The target is a protein of peptidase inhibitor family I36.

Target sequence: MFIPRTKIRGAATAAAMAATLIGLGAGTAGAADWPPLQEGGYLYAGSNGSGTVTAVDLDDLGTCHTPSRASLSIQIVSGSRSVVVYSGAGCTGASWASGSLAQSNLPWAALSYRVVPA

Starting binder sequence: QEEEELIEEFIEIMKRIAEKNGLKFYYVPASEDYLIAFALSKGDEARIYRLHKDNKTISSIRLQRRDVEKLLQ

Folding the sequences together gives this model.
Amino acid sequence: MFIPRTKIRGAATAAAMAATLIGLGAGTAGAADWPPLQEGGYLYAGSNGSGTVTAVDLDDLGTCHTPSRASLSIQIVSGSRSVVVYSGAGCTGASWASGSLAQSNLPWAALSYRVVPA
Amino acid sequence: QEEEELIEEFIEIMKRIAEKNGLKFYYVPASEDYLIAFALSKGDEARIYRLHKDNKTISSIRLQRRDVEKLLQ
């Protein structure tokens, strides 16, 4: 018994793509595949939601945080809070505000952040 | 297919956020540059959010609620 060529495209391709998406090839082509969106604020040390994650306490309004690692990207799913990131430590230098929903690479490496009302 | 699943994920999340925060949710027609655009409104303020096709970036701008409603027409 043999498999028709048209069915190979459907079933076999799906299985191969799933394995490829987990492997090194998917990593290159899937560099824009962010972590699944979830409620909360998350700063990432790498681009496209990659690398070490800093979970942001969205209820800690106004407090400046300077994590040990710079952040290159952000995901935030809120409705009432925004993260302001800064290019310098201690919330100094240039600033960029995420708004209440964002999934984006940051305009520069962010050294510090604070939470504000959106 | 992948785009439809991503759009459905965004819509579900946005509905949850809108409900939790007492916000109005609007659905905006997609463009050739965006998979979906939508807006959340609170009082006289609103934000329109866009999911970009090429890198799946979500970006937003702040608008007056009446301006968002015009975009939905």

All structures and binding effects described here are computed predictions, not measurements.

## Mutant 1: Leu23Trp

Does the binder mutation Leu23Trp undermine what the starting sequence does well?

Result: No, it is predicted to build on it, and the mutant becomes the parent sequence. Neither side chain at this loop position steadily touches the target. The binder shifts, and its Arg47 and Asn55 gain hydrogen bonds to target Ser100 and Asn48, respectively, suggesting an indirect benefit.

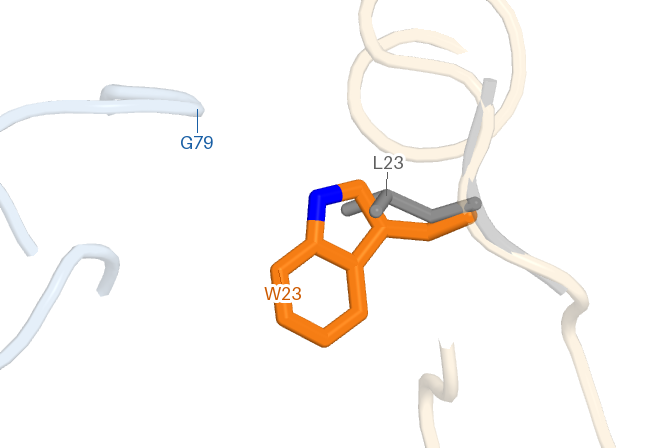
Leu23Trp near target Gly79, with the old binder overlaid on the new pose, the old side chain gray, the new orange and the target blue. Each close-up shows one of several predicted models, with close polar atoms joined by dashes; the discussion ignores those that don't recur across predictions.

## Mutant 2: Glu4Tyr, Ile13Leu, Thr57Tyr

How does a binder with Glu4Tyr, Ile13Leu and Thr57Tyr compare with the parent sequence?

Result: It is predicted to underperform. The binder moves, its residue 13 keeps target Val77 but loses Leu37, and its Tyr57 only grazes target Ser104, where threonine packed. Binder position 4 stays out of contact. Looser packing may be responsible, but no single mutation can be blamed.

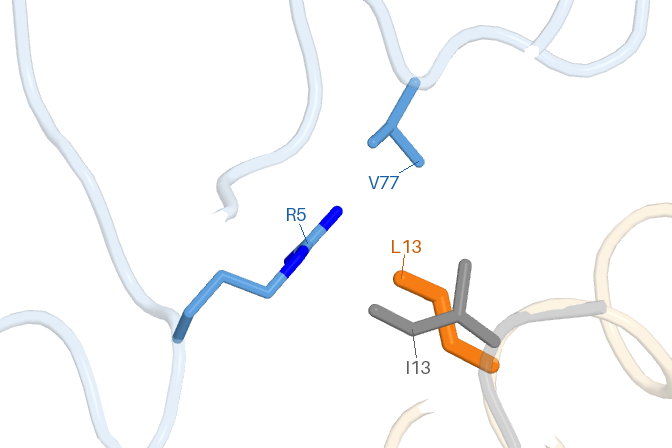
Ile13Leu with target Arg5 and Val77, poses overlaid.

## Mutant 3: Ser41Ile

After Ser41Ile, how well does the binder bind?

Result: Better than before, by prediction, so the mutation is kept. The binder repositions, but this strand residue has no lasting target contact in either form, leaving the gain unexplained.

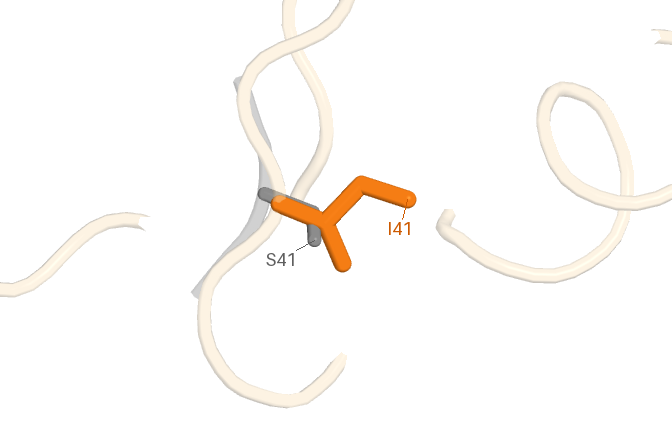
Ser41Ile, poses overlaid, with no target residue close enough to draw.

## Mutant 4: Thr57His

Is binding diminished in the Thr57His mutant?

Result: No, predicted binding is about the same, and threonine stays. Histidine only brushes target Gln103 and Ser104, so threonine's packing against the latter seems dispensable.

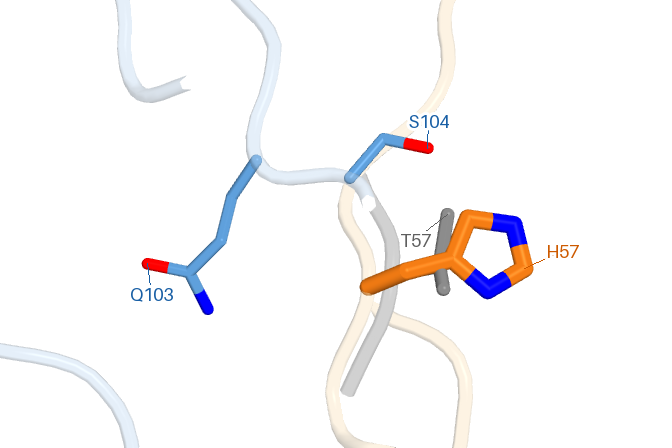
Thr57His beside target Gln103 and Ser104.

## Mutant 5: Lys56Ile

Does Lys56Ile undermine the strengths of the parent sequence?

Result: Yes, severely in the prediction, and it is dropped. Binder Lys56 makes a backbone hydrogen bond to target Gln103, whereas the mutant cannot be placed reliably on the target. Isoleucine branches close to the backbone and may strain this loop.

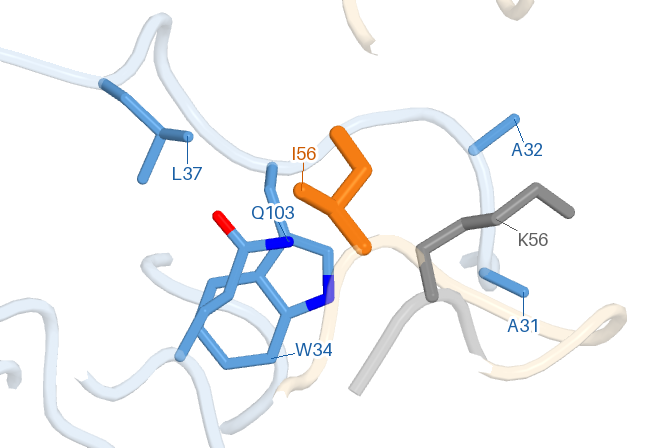
Lys56Ile laid onto the earlier pose, near target Trp34, Leu37 and Gln103.

## Mutant 6: Glu9Ser, Ile13Phe, Lys56Gly

How do Glu9Ser, Ile13Phe and Lys56Gly together affect the binder?

Result: It is expected to fall far below the parent sequence. Binder residue 9 loses its packing and hydrogen bond with target Leu37. The bulkier Phe13 spreads over target Leu37, Gln38 and Val77, while Gly56 preserves the backbone bond to target Gln103. The binder shifts, and its helix loses target Ser78 and Gly79. That rearrangement may be costly, though the individual effects cannot be separated.

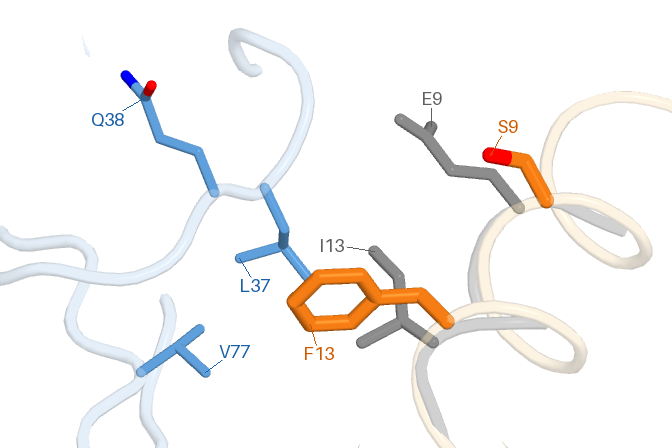
Ile13Phe and Glu9Ser with target Leu37, Gln38 and Val77, poses overlaid.

## Mutant 7: Ile17Phe

How well does the binder bind after Ile17Phe?

Result: About as well as before, as modelled, so isoleucine stays. The ring exchanges target Ser78 for Gly79 and Leu101, while binder Glu9 loses its hydrogen bond and binder Asn21 its packing. Gains and losses may cancel.

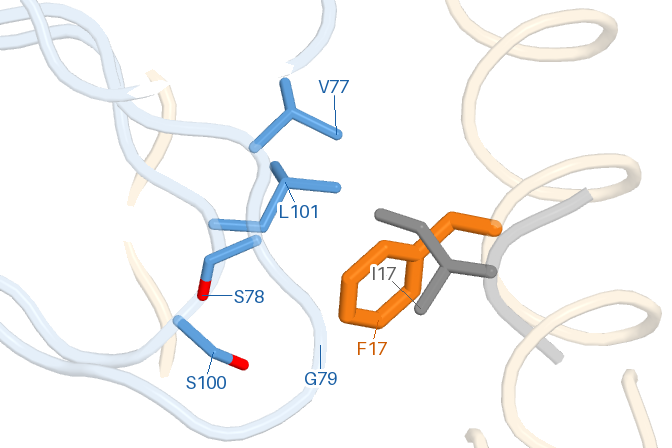
Ile17Phe near target Ser78, Gly79 and Leu101.

## Mutant 8: Glu2Phe

Does Glu2Phe diminish binding?

Result: No, computed binding holds level, and the parent sequence stands. Phenylalanine removes a negative charge near the similarly charged target Asp33 but finds no stable contact. That repulsion appears to cost little.

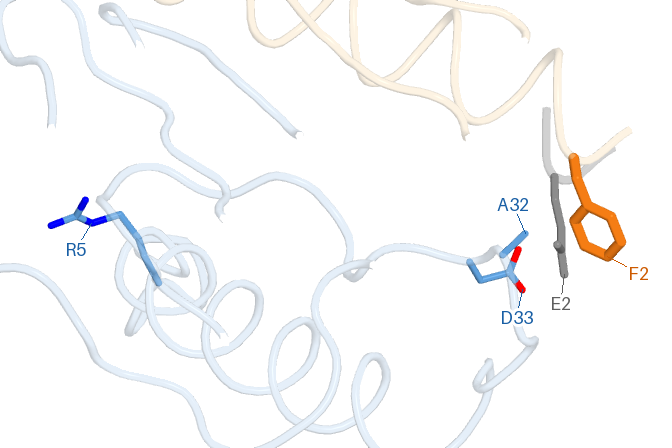
Glu2Phe with target Arg5, Ala32 and Asp33.

## Mutant 9: Glu9Gln

Does Glu9Gln undermine what the parent sequence achieves?

Result: No, it is predicted to keep pace, though it is not adopted. Glutamate rests against target Leu37 and hydrogen bonds to its backbone, while glutamine hardly touches it. Neither interaction seems essential.

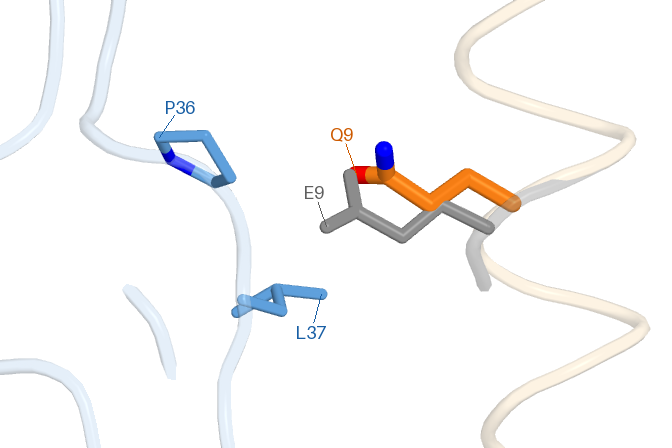
Glu9Gln beside target Pro36 and Leu37.

## Mutant 10: Asn21Glu

How does Asn21Glu compare with the parent sequence?

Result: It is predicted to outperform it and is carried forward. Both side chains lie against target Gly79, and binder Ile17 moves from target Ser78 to Gly79. The new charge or glutamate's greater preference for helices may help, but the contacts do not settle why.

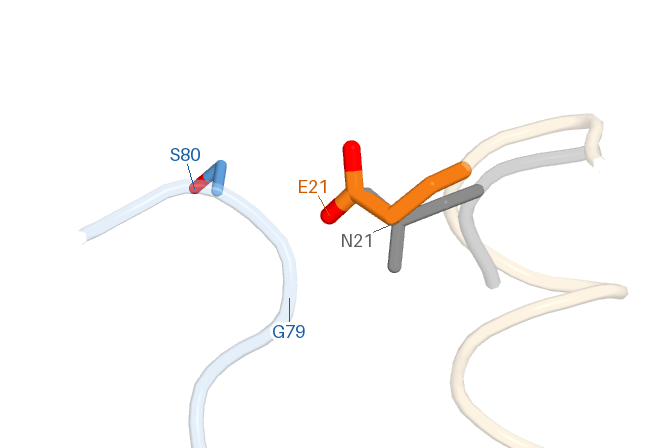
Asn21Glu beside target Gly79 and Ser80.

## Mutant 11: Lys20Gln

With Lys20Gln in place, how well does the binder bind?

Result: Predicted binding is much as before, and lysine stays. In this parent sequence, lysine only skims target Ser78, so glutamine probably gives up little by losing contact.

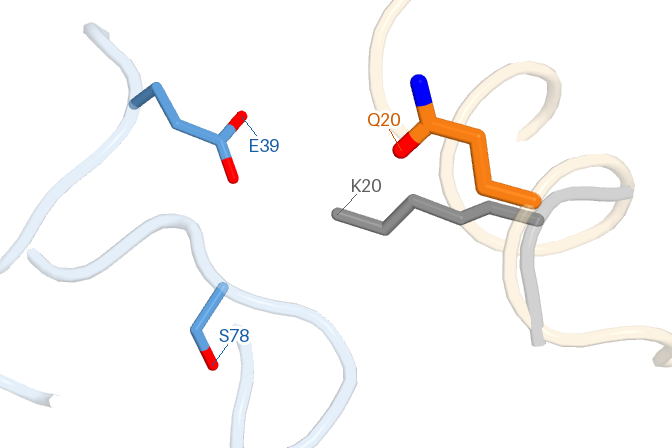
Lys20Gln near target Glu39 and Ser78.

## Mutant 12: Met14Val, Tyr27Glu, Leu35Tyr

Is binding diminished by Met14Val, Tyr27Glu and Leu35Tyr together?

Result: No, modelled binding is enhanced, and all three enter the parent sequence. The shorter Val14 scarcely reaches target Leu101, where methionine packed, and the other two positions have no steady target contact. Binder Glu21 and Ser60 gain packing against target Ser80 and Gly99, respectively, while binder Ile13 loses target Val77. A subtle refit may explain the gain, which belongs to the set.

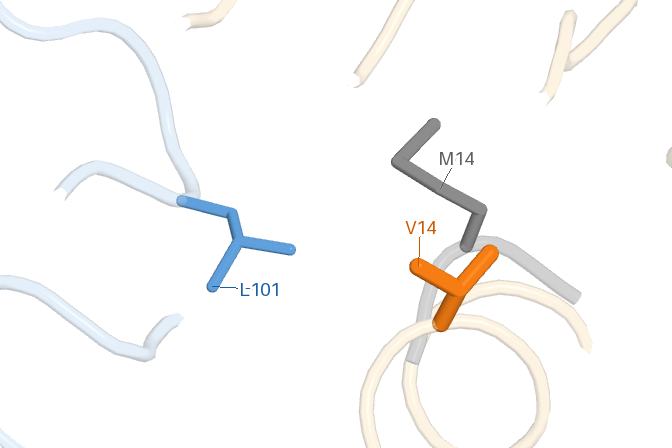
Met14Val beside target Leu101.

## Mutant 13: Arg47Gln, Ile58Val, Arg62Leu

Do Arg47Gln, Ile58Val and Arg62Leu undermine what the parent sequence does well?

Result: Yes, the predicted loss is large, and none is kept. Binder Gln47 still hydrogen bonds to target Ser100 but lacks arginine's bond to the backbone of target Gly79. The smaller binder Val58 loses target Leu37, while binder Leu62 settles against target Ala118. Shorter reach and the removal of two positive charges could both contribute.

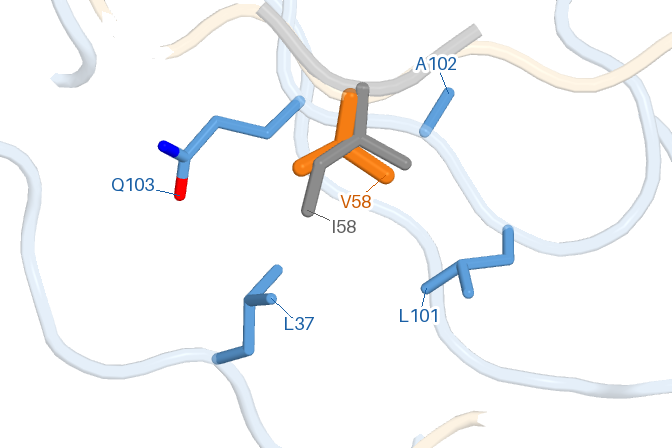
Ile58Val with target Leu37, Leu101, Ala102 and Gln103.

## Mutant 14: Glu21Asp

How does Glu21Asp fare against the parent sequence?

Result: It is expected to match it, and glutamate stays. The shorter aspartate loses target Ser80 and only grazes Gly79. Their shared negative charge may therefore matter more than packing or helix preference.

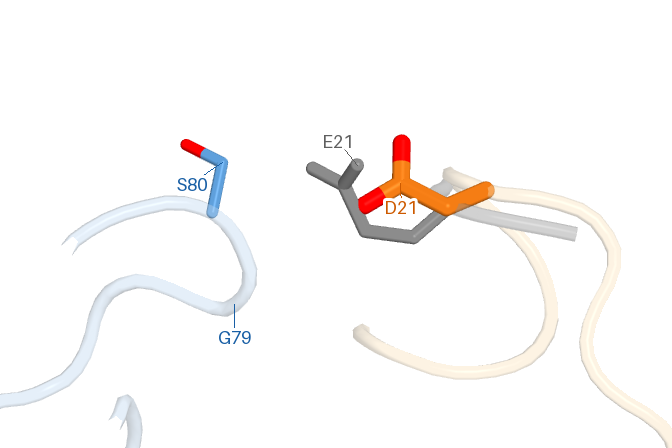
Glu21Asp near target Gly79 and Ser80.

## Mutant 15: Ile58Phe

After Ile58Phe, how well does the binder bind?

Result: Less well, by prediction, so isoleucine remains. Phenylalanine keeps the same packing partners and the backbone bond with target Gln103. However, binder Ile13 loses target Leu37, and binder Ile17 loses target Leu101. The larger ring may crowd the binder's helix away from these leucines.

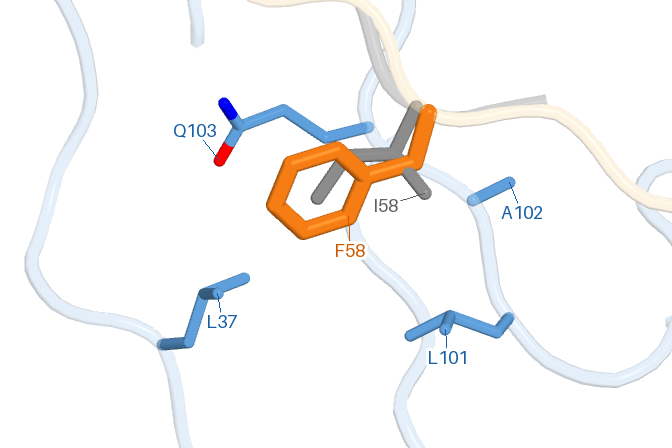
Ile58Phe among target Leu37, Leu101, Ala102 and Gln103.

## Mutant 16: Lys20Glu

Is binding diminished in the Lys20Glu mutant?

Result: No, it is predicted to be undiminished, though the mutation is not kept. Binder Lys20 now forms a salt bridge with target Glu39, which the charge reversal removes. Either the bridge adds little, or renewed packing of binder Ile13 against target Val77 compensates.

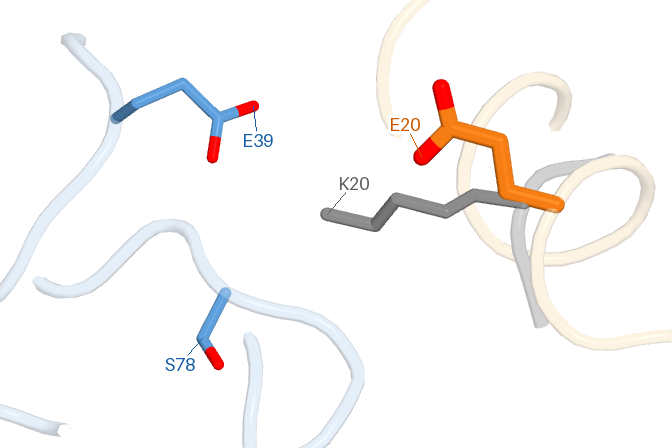
Lys20Glu near target Glu39 and Ser78.

## Mutant 17: Glu2Leu

Does Glu2Leu undermine the parent sequence's fit to the target?

Result: No, it keeps pace in the prediction, and glutamate stays. The binder shifts, the repulsion with target Asp33 disappears, and leucine meets target Leu24. Again, removing this charge brings no evident benefit.

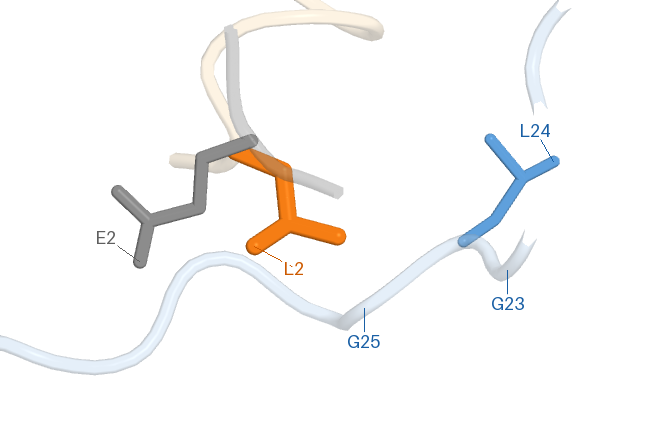
Glu2Leu with target Gly23, Leu24 and Gly25, poses overlaid.

## Mutant 18: Lys56Gly

How does Lys56Gly alone compare with the parent sequence?

Result: It is predicted to match it and is not adopted. Glycine retains the backbone bond to target Gln103, which needs no side chain. Binder Asn55 loses its bond to target Asn48, while the start of the binder's helix gains packing. This suggests that the loss in mutant 6 involves its helix mutations, although the parent sequence differs.

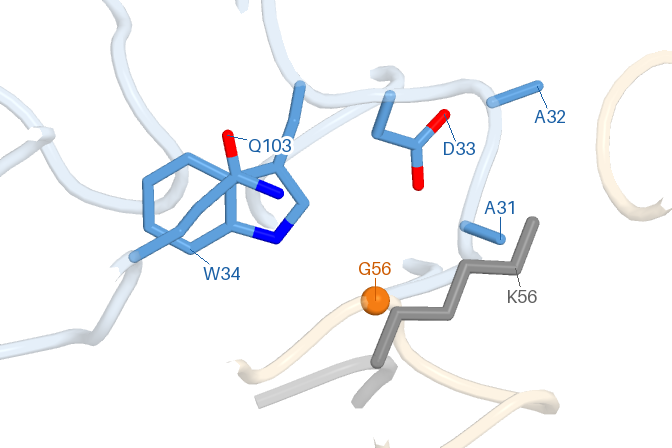
Lys56Gly near target Ala32, Trp34 and Gln103.

## What the predictions favor

The best design is mutant 12, which carries Met14Val, Asn21Glu, Leu23Trp, Tyr27Glu, Leu35Tyr and Ser41Ile. It is predicted to bind far better than the starting sequence, with a confidently modelled interface.

Final binder sequence: QEEEELIEEFIEIVKRIAEKEGWKFYEVPASEDYYIAFALIKGDEARIYRLHKDNKTISSIRLQRRDVEKLLQ

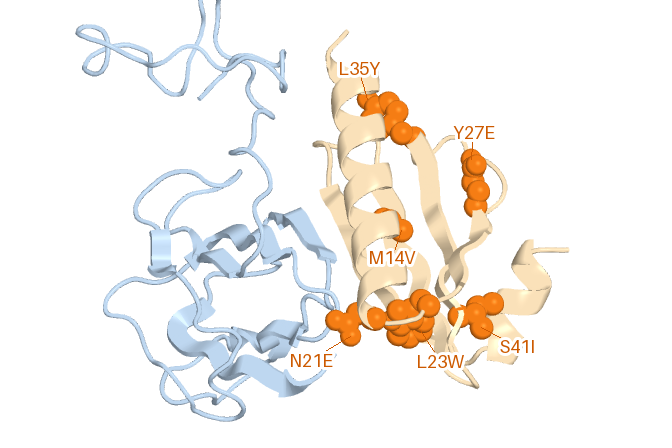
The final complex, with the target pale blue, the binder pale orange and side chains that differ from the start as orange spheres.

The predictions favor a binder that pairs a strand with the target's backbone at Gln103 and covers target Leu37 and Leu101 with hydrophobic side chains. Binder Ile58 does both, supported by Phe10, Ile13 and Ile17 on the helix. Around this core, binder Arg47 and Tyr49 hydrogen bond to target Ser100, and the long arginine also reaches target Gly79.

On the binder, an acidic residue is favored at position 21, as are Trp23 and Ile41, which appear to act indirectly. Positions 2, 9, 17, 20 and 57 tolerate the single mutations tried, and position 56 accepts lysine or glycine.

The predictions argue against isoleucine at binder position 56 and phenylalanine at 58. They also disfavor the combinations that replace binder Ile13 or shorten Arg47 and Ile58, although those mutations are never tested alone.